# Fitting a minibinder to the loops of the Dp-1 lysin

The binder covers a surface made almost entirely of loops on the NlpC/P60 domain of the lysin from pneumococcal phage Dp-1. One loop presents a methionine, a phenylalanine, an arginine and several aspartates, along with exposed backbone. Beside it lies a patch built around a tryptophan.

Target sequence: MGVDIEKGVAWMQARKGRVSYSMDFRDGPDSYDCSSSMYYALRSAGASSAGWAVNTEYMHAWLIENGYELISENAPWDAKRGDIFIWGRKGASAGAGGHTGMFIDSDNIIHCNYAYDGISVNDHDERWYYAGQPYYYVYRLT

The starting design is a helical minibinder of 94 residues: QITLSDLQMALHSPEYRERLFERHPEKFGEFESEQEFVDFFGEVMDFFFENGGQENQKKFVGKSKSYMEAVLYLHREYKKGEKSVEELLRELVQ

Structure prediction before any mutation:
């Protein structure tokens, strides 16, 4: 019962370098956007259906419904495999205004993103600095 | 640009839908009401959920300038009163 982080990571890893980024064709199997990839990854891992592949704004509520807690709001934290980040203030993070992905260790994220046109593994803080250090939230499975 | 992500959010968030209708009257003004949009686009999403999502969505968008323009085209065809949303979509994705 509940979300199995390793299944979520496995779903993403299986698609690394094999899909493209699209906010229009976001329901797979050939392309996704940042939040839809997280949605389908977590769905494969046991998360409940939201009835659609949520966008970044809706992810906050959906993660809480699936056993995540907000552990950081724009503050330092010790990142851990399975942590979900959301960039962009609530109310201003839909579409191109926001981003999301999953930590696979203390430094690295796996995420579907525009810069690498699909699913890639990147250093979180490097990407965050290049994005202009957006306001962020971090959720962790309890 | 109004993406599929925006349209899906508009199905599930009355607040977001209201803002889209307010900010983009040139596009959303073609719908009789917010409820008519929800009913219409809900049927579109149900179709793609049941009938091979992404490949068929690409055929549906076809040569349109955007997903939103394809939706507006479909809605205009639907408003002629001759075919259901499902019938129109089946014709477009063949």
């Amino acid at each position: 019962m509940g979300v199995d982080i390793e299944k979520g990571v496995a779903w993403m890893q299986a698609r690394k370098g094999r899909v493209s980024y699209s906010m229009d064709f976001r329901d797979g199997p050939d392309s996704y956007d940042c939040s839809s990839s997280m949605y389908y990854a977590l769905r494969s891992a046991g998360a409940s259906s939201a009835g659609w592949a949520v966008n970044t704004e809706y992810m906050h509520a959906w993660l809480i419904e699936n056993g995540y807690e907000l552990i950081s709001e724009n503050a330092p934290w010790d990142a851990k495999r399975g942590d979900i980040f959301i960039w962009g203030r609530k109310g201003a993070s839909a579409g191109a205004g926001g981003h999301t992905g999953m930590f696979i260790d203390s430094d690295n994220i796996i995420h579907c993103n525009y810069a690498y046109d699909g699913i890639s593994v990147n250093d979180h803080d490097e990407r965050w600095y290049y994005a202009g250090q957006p306001y962020y939230y971090v959720y962790r499975l309890t | 640009q109004i993406t599929l992500s925006d349209l899906q959010m508009a199905l599930h968030s009355p607040e977001y839908r209201e803002r889209l209708f307010e900010r983009h009257p040139e596009k959303f003004g073609e719908f009789e009401s917010e409820q008519e949009f929800v009913d219409f686009f809900g049927e579109v999403m149900d179709f793609f959920f049941e009938n091979g999502g992404q490949e068929n969505q690409k055929k549906f968008v076809g040569k349109s300038k955007s997903y939103m323009e394809a939706v507006l085209y479909l809605h205009r065809e639907y408003k002629k009163g001759e075919k259901s949303v499902e019938e129109l979509l089946r014709e477009l994705v063949q």

At the outset, the binder's first helix lies against target Asp24, Arg26 and the Trp52 patch. Its fifth helix covers the target loop from Phe25 to Ser31, and its sixth helix touches target Asp24.

All structures and outcomes here come from computation, not from laboratory measurement. Each round makes one or more replacements in the baseline, meaning the best design so far, and is judged against it.

## The fifth helix and the target's Phe25 loop

What consequence does Q54F+K58R have for binding to the target? Predicted binding becomes far weaker. In the baseline, both binder residues sit on the fifth helix against target Phe25. Gln54 also hydrogen-bonds to the backbone of target Phe25, Asp30 and Ser31, and to the Ser31 side chain.

The variant cannot be placed reliably on the target. A phenyl ring cannot reproduce an amide's hydrogen bonds, which is a plausible cause, although this round does not separate the two replacements. Neither is kept.

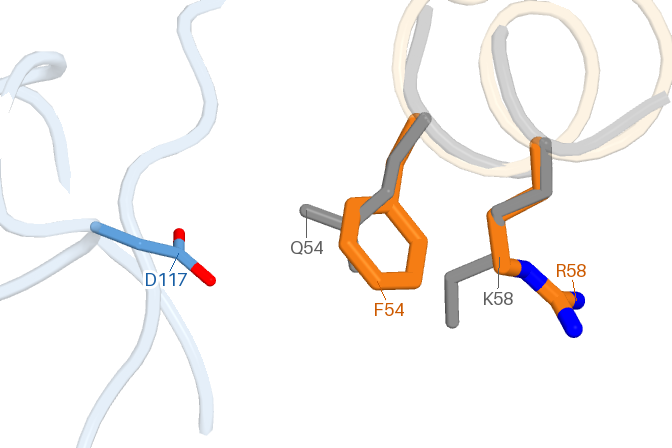
Q54F+K58R near target Asp117, with the old binder laid onto the new pose, old side chains in gray, new ones in orange and the target in blue. These views use one predicted model apiece and draw its polar contacts as dashes; the discussion ignores those that don't recur across predictions.

Is binding preserved, improved or reduced following Q54S+K58R? It is predicted to be reduced. Binder Ser54 bonds to the backbone of target Gly28 but makes none of the glutamine's former hydrogen bonds, and binder Leu4 loses contact with target Arg26. Binder Arg58 stays against target Phe25, adding a salt bridge to Asp30 and a hydrogen bond to Ser31. Serine is probably too short to span the loop, and the arginine's new contacts do not appear to compensate. The baseline stands.

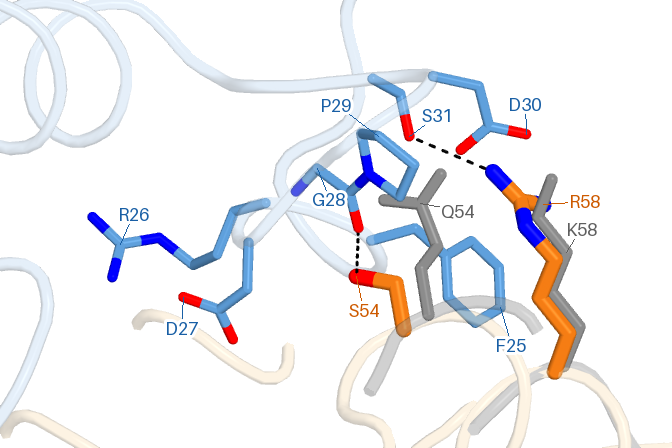
Q54S+K58R beside the target loop from Phe25 to Ser31.

## The first and fifth helices

Is binding diminished in the S5Q variant? No, the prediction is that it is enhanced. Ser5, on the binder's first helix, simply rests against target Arg26. Gln5 keeps that contact, reaches target Asn55, and hydrogen-bonds to Asp33 and the backbone of Gly95, while its own backbone bonds to that of target Met23. Binder Met9 gives up its contact with Asn55. The longer polar side chain seems to reach partners that serine cannot, and S5Q enters the baseline.

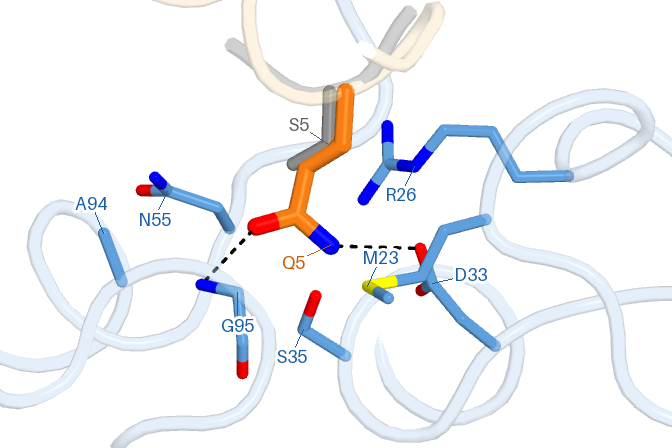
S5Q among target Met23, Arg26, Asp33, Asn55 and Gly95.

What does Q54L do to binding? Modelled binding becomes much weaker. Binder Gln54 ties into the target loop from Phe25 to Ser31, whereas the leucine variant has no dependable bound arrangement. Leucine is close to glutamine in size, but its side chain cannot form hydrogen bonds, so this single replacement suggests that filling the space is not enough. Gln54 stays.

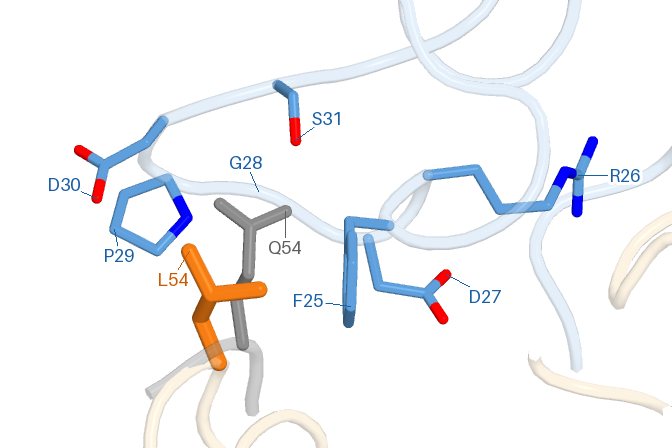
Q54L with the target loop, including Phe25, Gly28, Asp30 and Ser31.

Does M9G preserve, improve or reduce binding? It slightly improves predicted binding. Met9, on the binder's first helix, lies against target Trp52, Glu57 and Tyr58, while Gly9 only grazes Trp52 and Asn55. Binder Tyr16 gains contact with target Ala94, but binder His12 lets go of Tyr58, and binder Lys58 loses a salt bridge to target Asp30.

These contacts do not readily explain a gain, and glycine usually destabilizes a helix. Removing the side chain may let the helix settle a little differently. M9G is carried forward alongside S5Q.

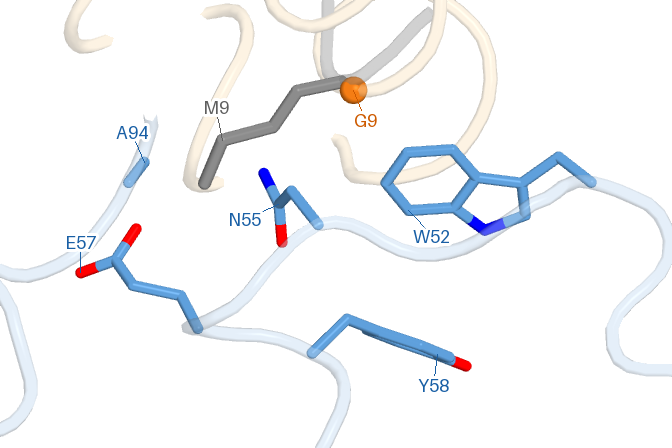
M9G facing target Trp52, Asn55, Glu57, Tyr58 and Ala94.

Is binding diminished with L4R? Yes, it is predicted to be greatly diminished. Leu4, near the start of the binder's first helix, nestles against target Asp24 and Arg26. Arg4 retains the Asp24 contacts, including a backbone hydrogen bond, and forms a salt bridge to target Asp27, but it no longer touches Arg26.

Binder Gln8 loses its own hydrogen bond to Asp27, and Gln54 loses its bond to the target's Phe25 backbone. New contacts from binder His12 and Ser13 to target Tyr58 do not rescue the design. The arginine may compete with Gln8 while sitting poorly beside the positive Arg26. Leu4 is retained.

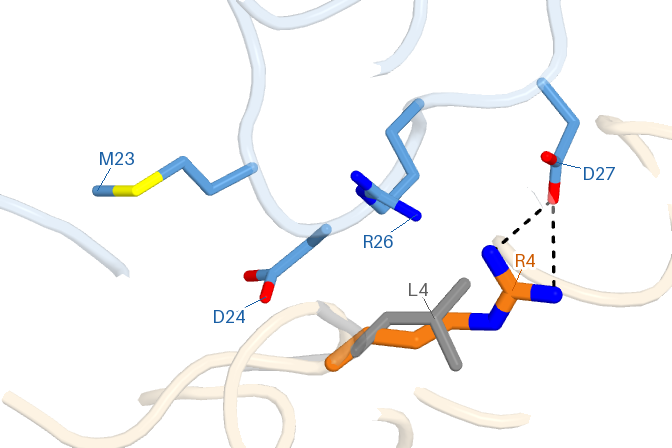
L4R next to target Met23, Asp24, Arg26 and Asp27.

What effect does G9N have on binding? Computed binding becomes far weaker. Binder Asn9 presses against target Trp52 and Asn55, which glycine only brushes. Meanwhile, contacts disappear between binder Gln5 and target Met23, Gln8 and target Asp27, and Gln54 and the target's Gly28 backbone.

Size alone is an unlikely cause, since the larger methionine is only slightly behind glycine. More plausibly, the amide is shielded from water without finding a hydrogen-bond partner. The baseline keeps Gly9.

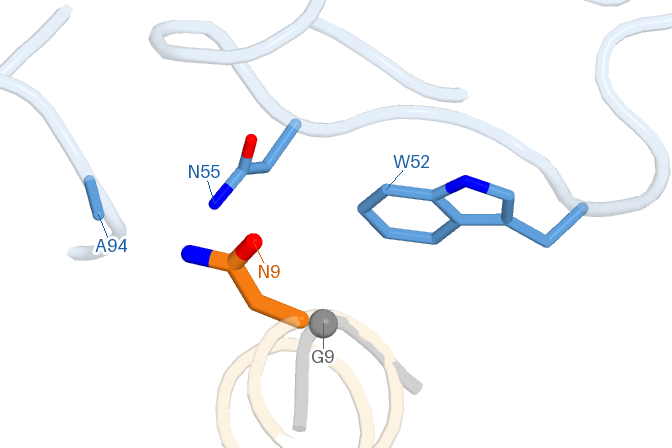
G9N with target Trp52, Asn55 and Ala94.

Is binding preserved, improved or reduced after Q54D? The prediction is reduced binding. Binder Asp54 still lies against target Phe25 and Gly28 and bonds to the backbone of Asp27 and Gly28, but the glutamine's hydrogen bonds to Phe25, Asp30 and Ser31 are gone. Target Asp27 trades a bond with binder Gln8 for one with binder Gln57.

Aspartate is shorter than glutamine, lacks its hydrogen-bond donor and puts a negative charge close to Asp27, all of which probably count against it. The replacement is dropped.

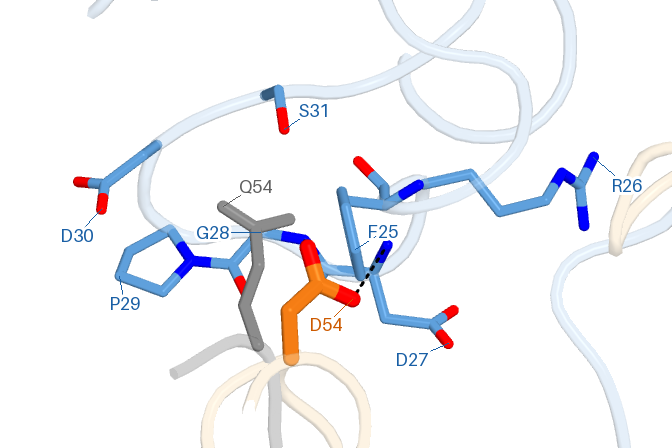
Q54D beside target Phe25, Asp27, Gly28, Asp30 and Ser31.

## Around target Met23 and Asp24

Does Y67F diminish binding? Yes, modelled binding is diminished. Tyr67, on the binder's sixth helix, contacts both target Asp24 and Phe25 in the current baseline. Phe67 keeps Asp24 and adds a backbone hydrogen bond to it, but leaves Phe25. Binder Lys58 regains its salt bridge to target Asp30, while Gln5 loses its packing against target Met23 and Gln54 its bond to target Gly28. The tyrosine hydroxyl shows no hydrogen bond to the target, so it may help indirectly by positioning the ring. Tyr67 stays.

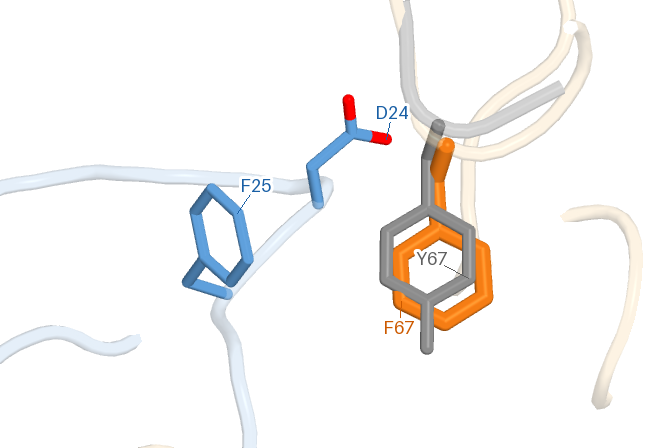
Y67F alongside target Asp24 and Phe25.

What consequence does T3M have for binding? Binding is expected to become weaker. Thr3, in the loop leading into the binder's first helix, touches target Met23, and Met3 extends that contact to Asp24. However, binder Leu4 and Gln5 lose their packing against target Arg26 and Met23, respectively, and Gln54 loses its bond to the target's Ser31 backbone. The longer side chain seems to gain contact at the expense of other positions, and it is not adopted.

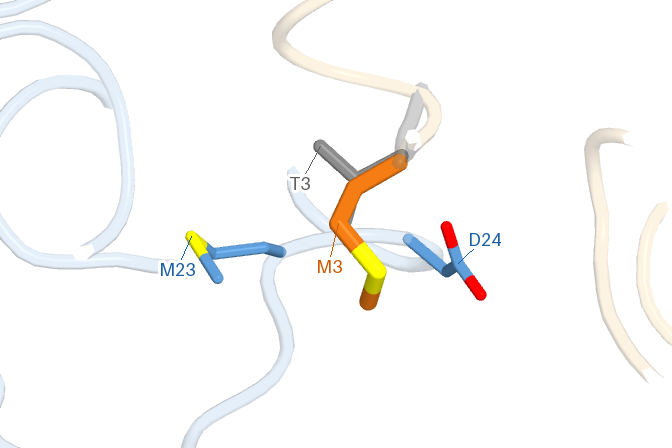
T3M by target Met23 and Asp24.

Does Q1N+Y67I leave binding preserved, improved or reduced? Reduced, according to the prediction. The binder's first residue has no lasting contact with the target in either form. Binder Ile67 keeps target Asp24 but loses Phe25, as Phe67 does. Binder Leu4, Gln5 and Gln54 also shed contacts, though Tyr16 reaches target Glu57. The resemblance to Y67F points toward position 67, without ruling out an effect of Q1N. The baseline is unchanged.

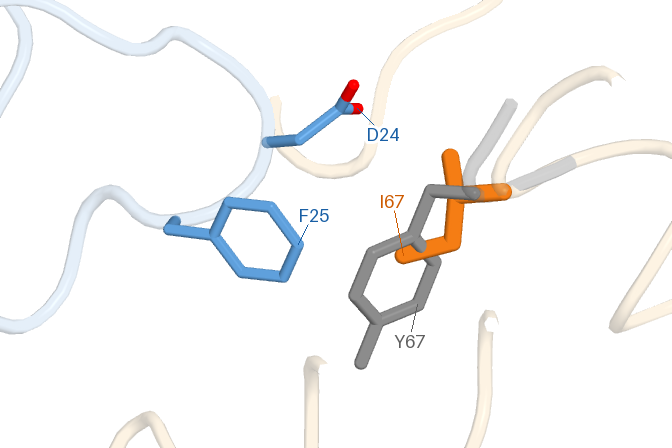
Y67I with target Asp24 and Phe25.

Is binding diminished in the Q5S+H24Y variant? Yes, computed binding is diminished. Binder position 24 lies in a loop and has no steady target partner as histidine or tyrosine. Binder Ser5 keeps the backbone bond to target Met23 and the contact with Arg26, but no longer reaches Asp33, Asn55 or Gly95. Gains elsewhere, including a salt bridge from binder Lys58 to target Asp30, appear insufficient. The result agrees with the earlier benefit of S5Q, although H24Y may contribute. Both replacements are set aside.

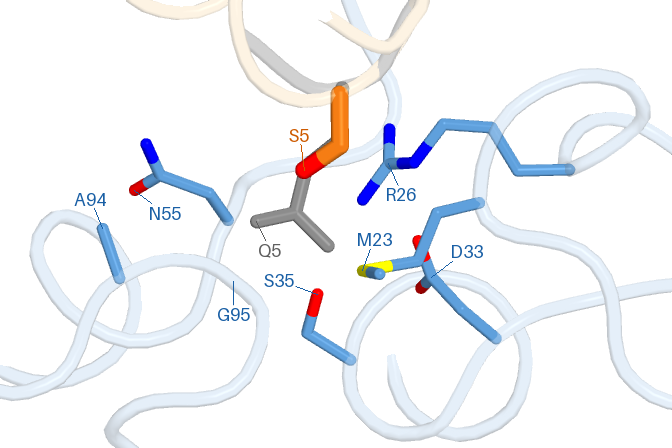
Q5S amid target Met23, Arg26, Asp33, Asn55 and Gly95.

## The periphery, the Trp52 patch and the neighboring loops

What happens to binding with S13D+D46E? Predicted binding becomes stronger. Binder position 13 sits in the loop after the first helix and position 46 on the fourth helix, and neither engages the target consistently before or after. The contacts therefore do not explain the gain. An effect on the binder's own shape or surface charge is possible, but neither replacement can be credited alone. Both join the baseline.

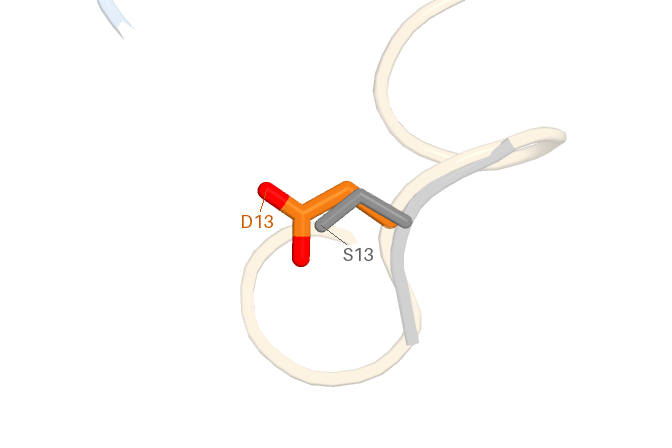
S13D, with no target residue close enough to be drawn.

Is binding preserved, improved or reduced following H12I+Q54W? It is sharply reduced in the prediction. In the baseline, His12 on the binder's first helix leans on target Trp52, while Gln54 grips the target's Phe25 loop. The variant yields no trustworthy placement from which to read new contacts. Bulky tryptophan probably cannot mimic the glutamine, in keeping with the other replacements at position 54, but H12I may share responsibility. Neither is carried forward.

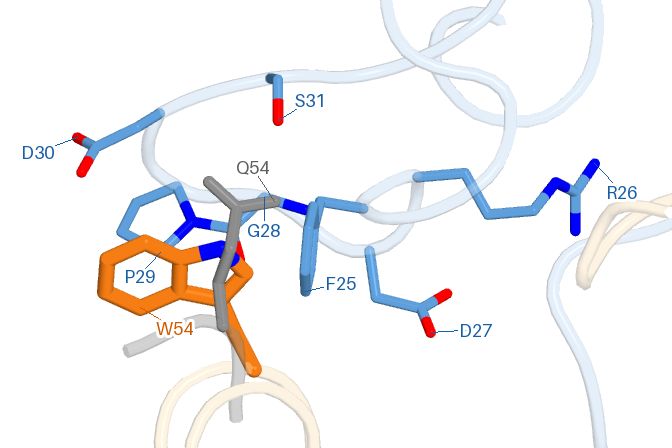
Q54W with target residues Phe25 through Ser31.

Is binding diminished by H12M alone? Yes, it is predicted to be diminished. Binder Met12 lies against target Trp52 just as His12 does, so the contacts offer no clear explanation. A flat histidine ring may suit the tryptophan better than a flexible methionine chain. His12 remains.

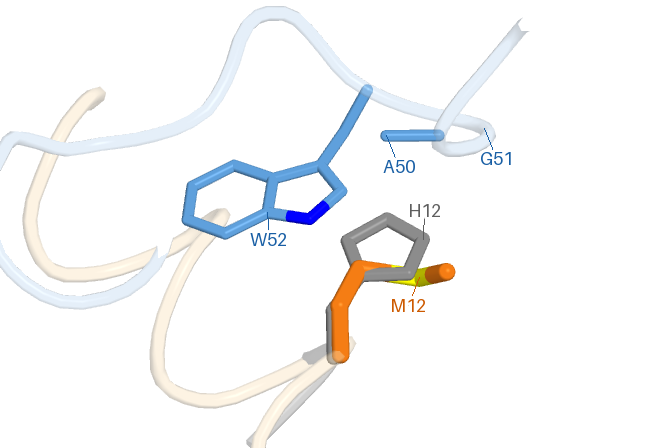
H12M near target Ala50, Gly51 and Trp52.

How does Q5I+Q57Y affect binding? Modelled binding becomes far weaker. In the baseline, binder Gln5 hydrogen-bonds to target Asp33 and Gly95, and Gln57 on the fifth helix rests against target Phe25. With both replaced, the binder's position on the target is uncertain. Isoleucine cannot supply those side-chain bonds, and tyrosine might crowd Phe25, but their effects cannot be separated here. The baseline holds.

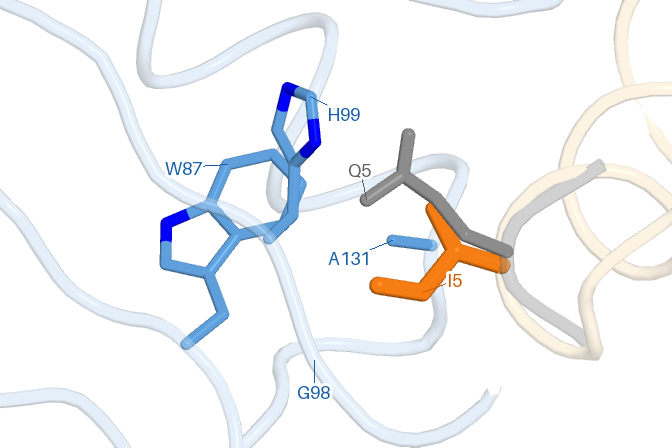
Q5I with target Trp87, Gly98, His99 and Ala131, with the old binder laid onto the new pose.

## The whole interface

The best design carries S5Q+M9G+S13D+D46E. Its predicted binding is far better than that of the starting design, and its interface is modelled with confidence.

Final sequence: QITLQDLQGALHDPEYRERLFERHPEKFGEFESEQEFVDFFGEVMEFFFENGGQENQKKFVGKSKSYMEAVLYLHREYKKGEKSVEELLRELVQ

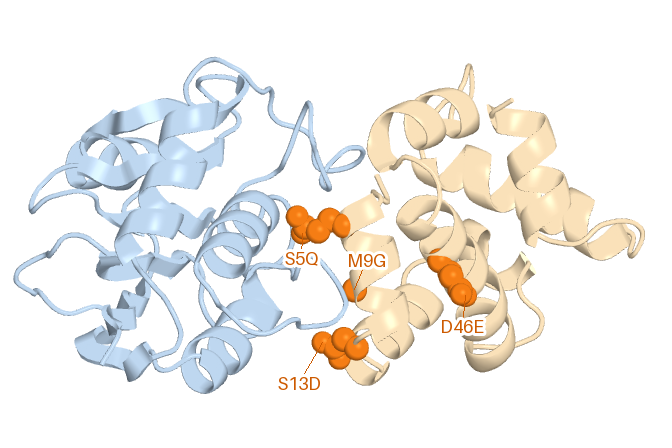
The final complex, with the target in pale blue, the binder in pale orange and the side chains that differ from the start as orange spheres.

The predictions favor a binder that reaches into this target's loops with long, neutral, polar side chains. Binder Gln54 bonds along the target backbone from Phe25 to Ser31, and Gln5 links target Asp33 with Gly95. Every variant tried with another residue at either position fares worse than its glutamine counterpart, and those with large hydrophobic residues there lose a reliable placement.

Around these anchors, the predictions favor compact Thr3 beside target Met23, nonpolar Leu4 against target Asp24 and Arg26, the His12 ring on target Trp52, and Tyr67 across target Asp24 and Phe25. Binder Gln8 bonds to target Arg26 and Asp27, while binder Gln57, Lys58 and Val61 surround Phe25, though none of these is tested alone. At binder position 9, glycine is slightly preferred to methionine and strongly preferred to asparagine. Binder Asp13 and Glu46 are favored as a pair, for reasons that remain unclear.

The predictions discourage arginine at binder position 4, aspartate at position 54 and, more generally, replacements that gain a local contact while loosening the hold of the glutamines elsewhere.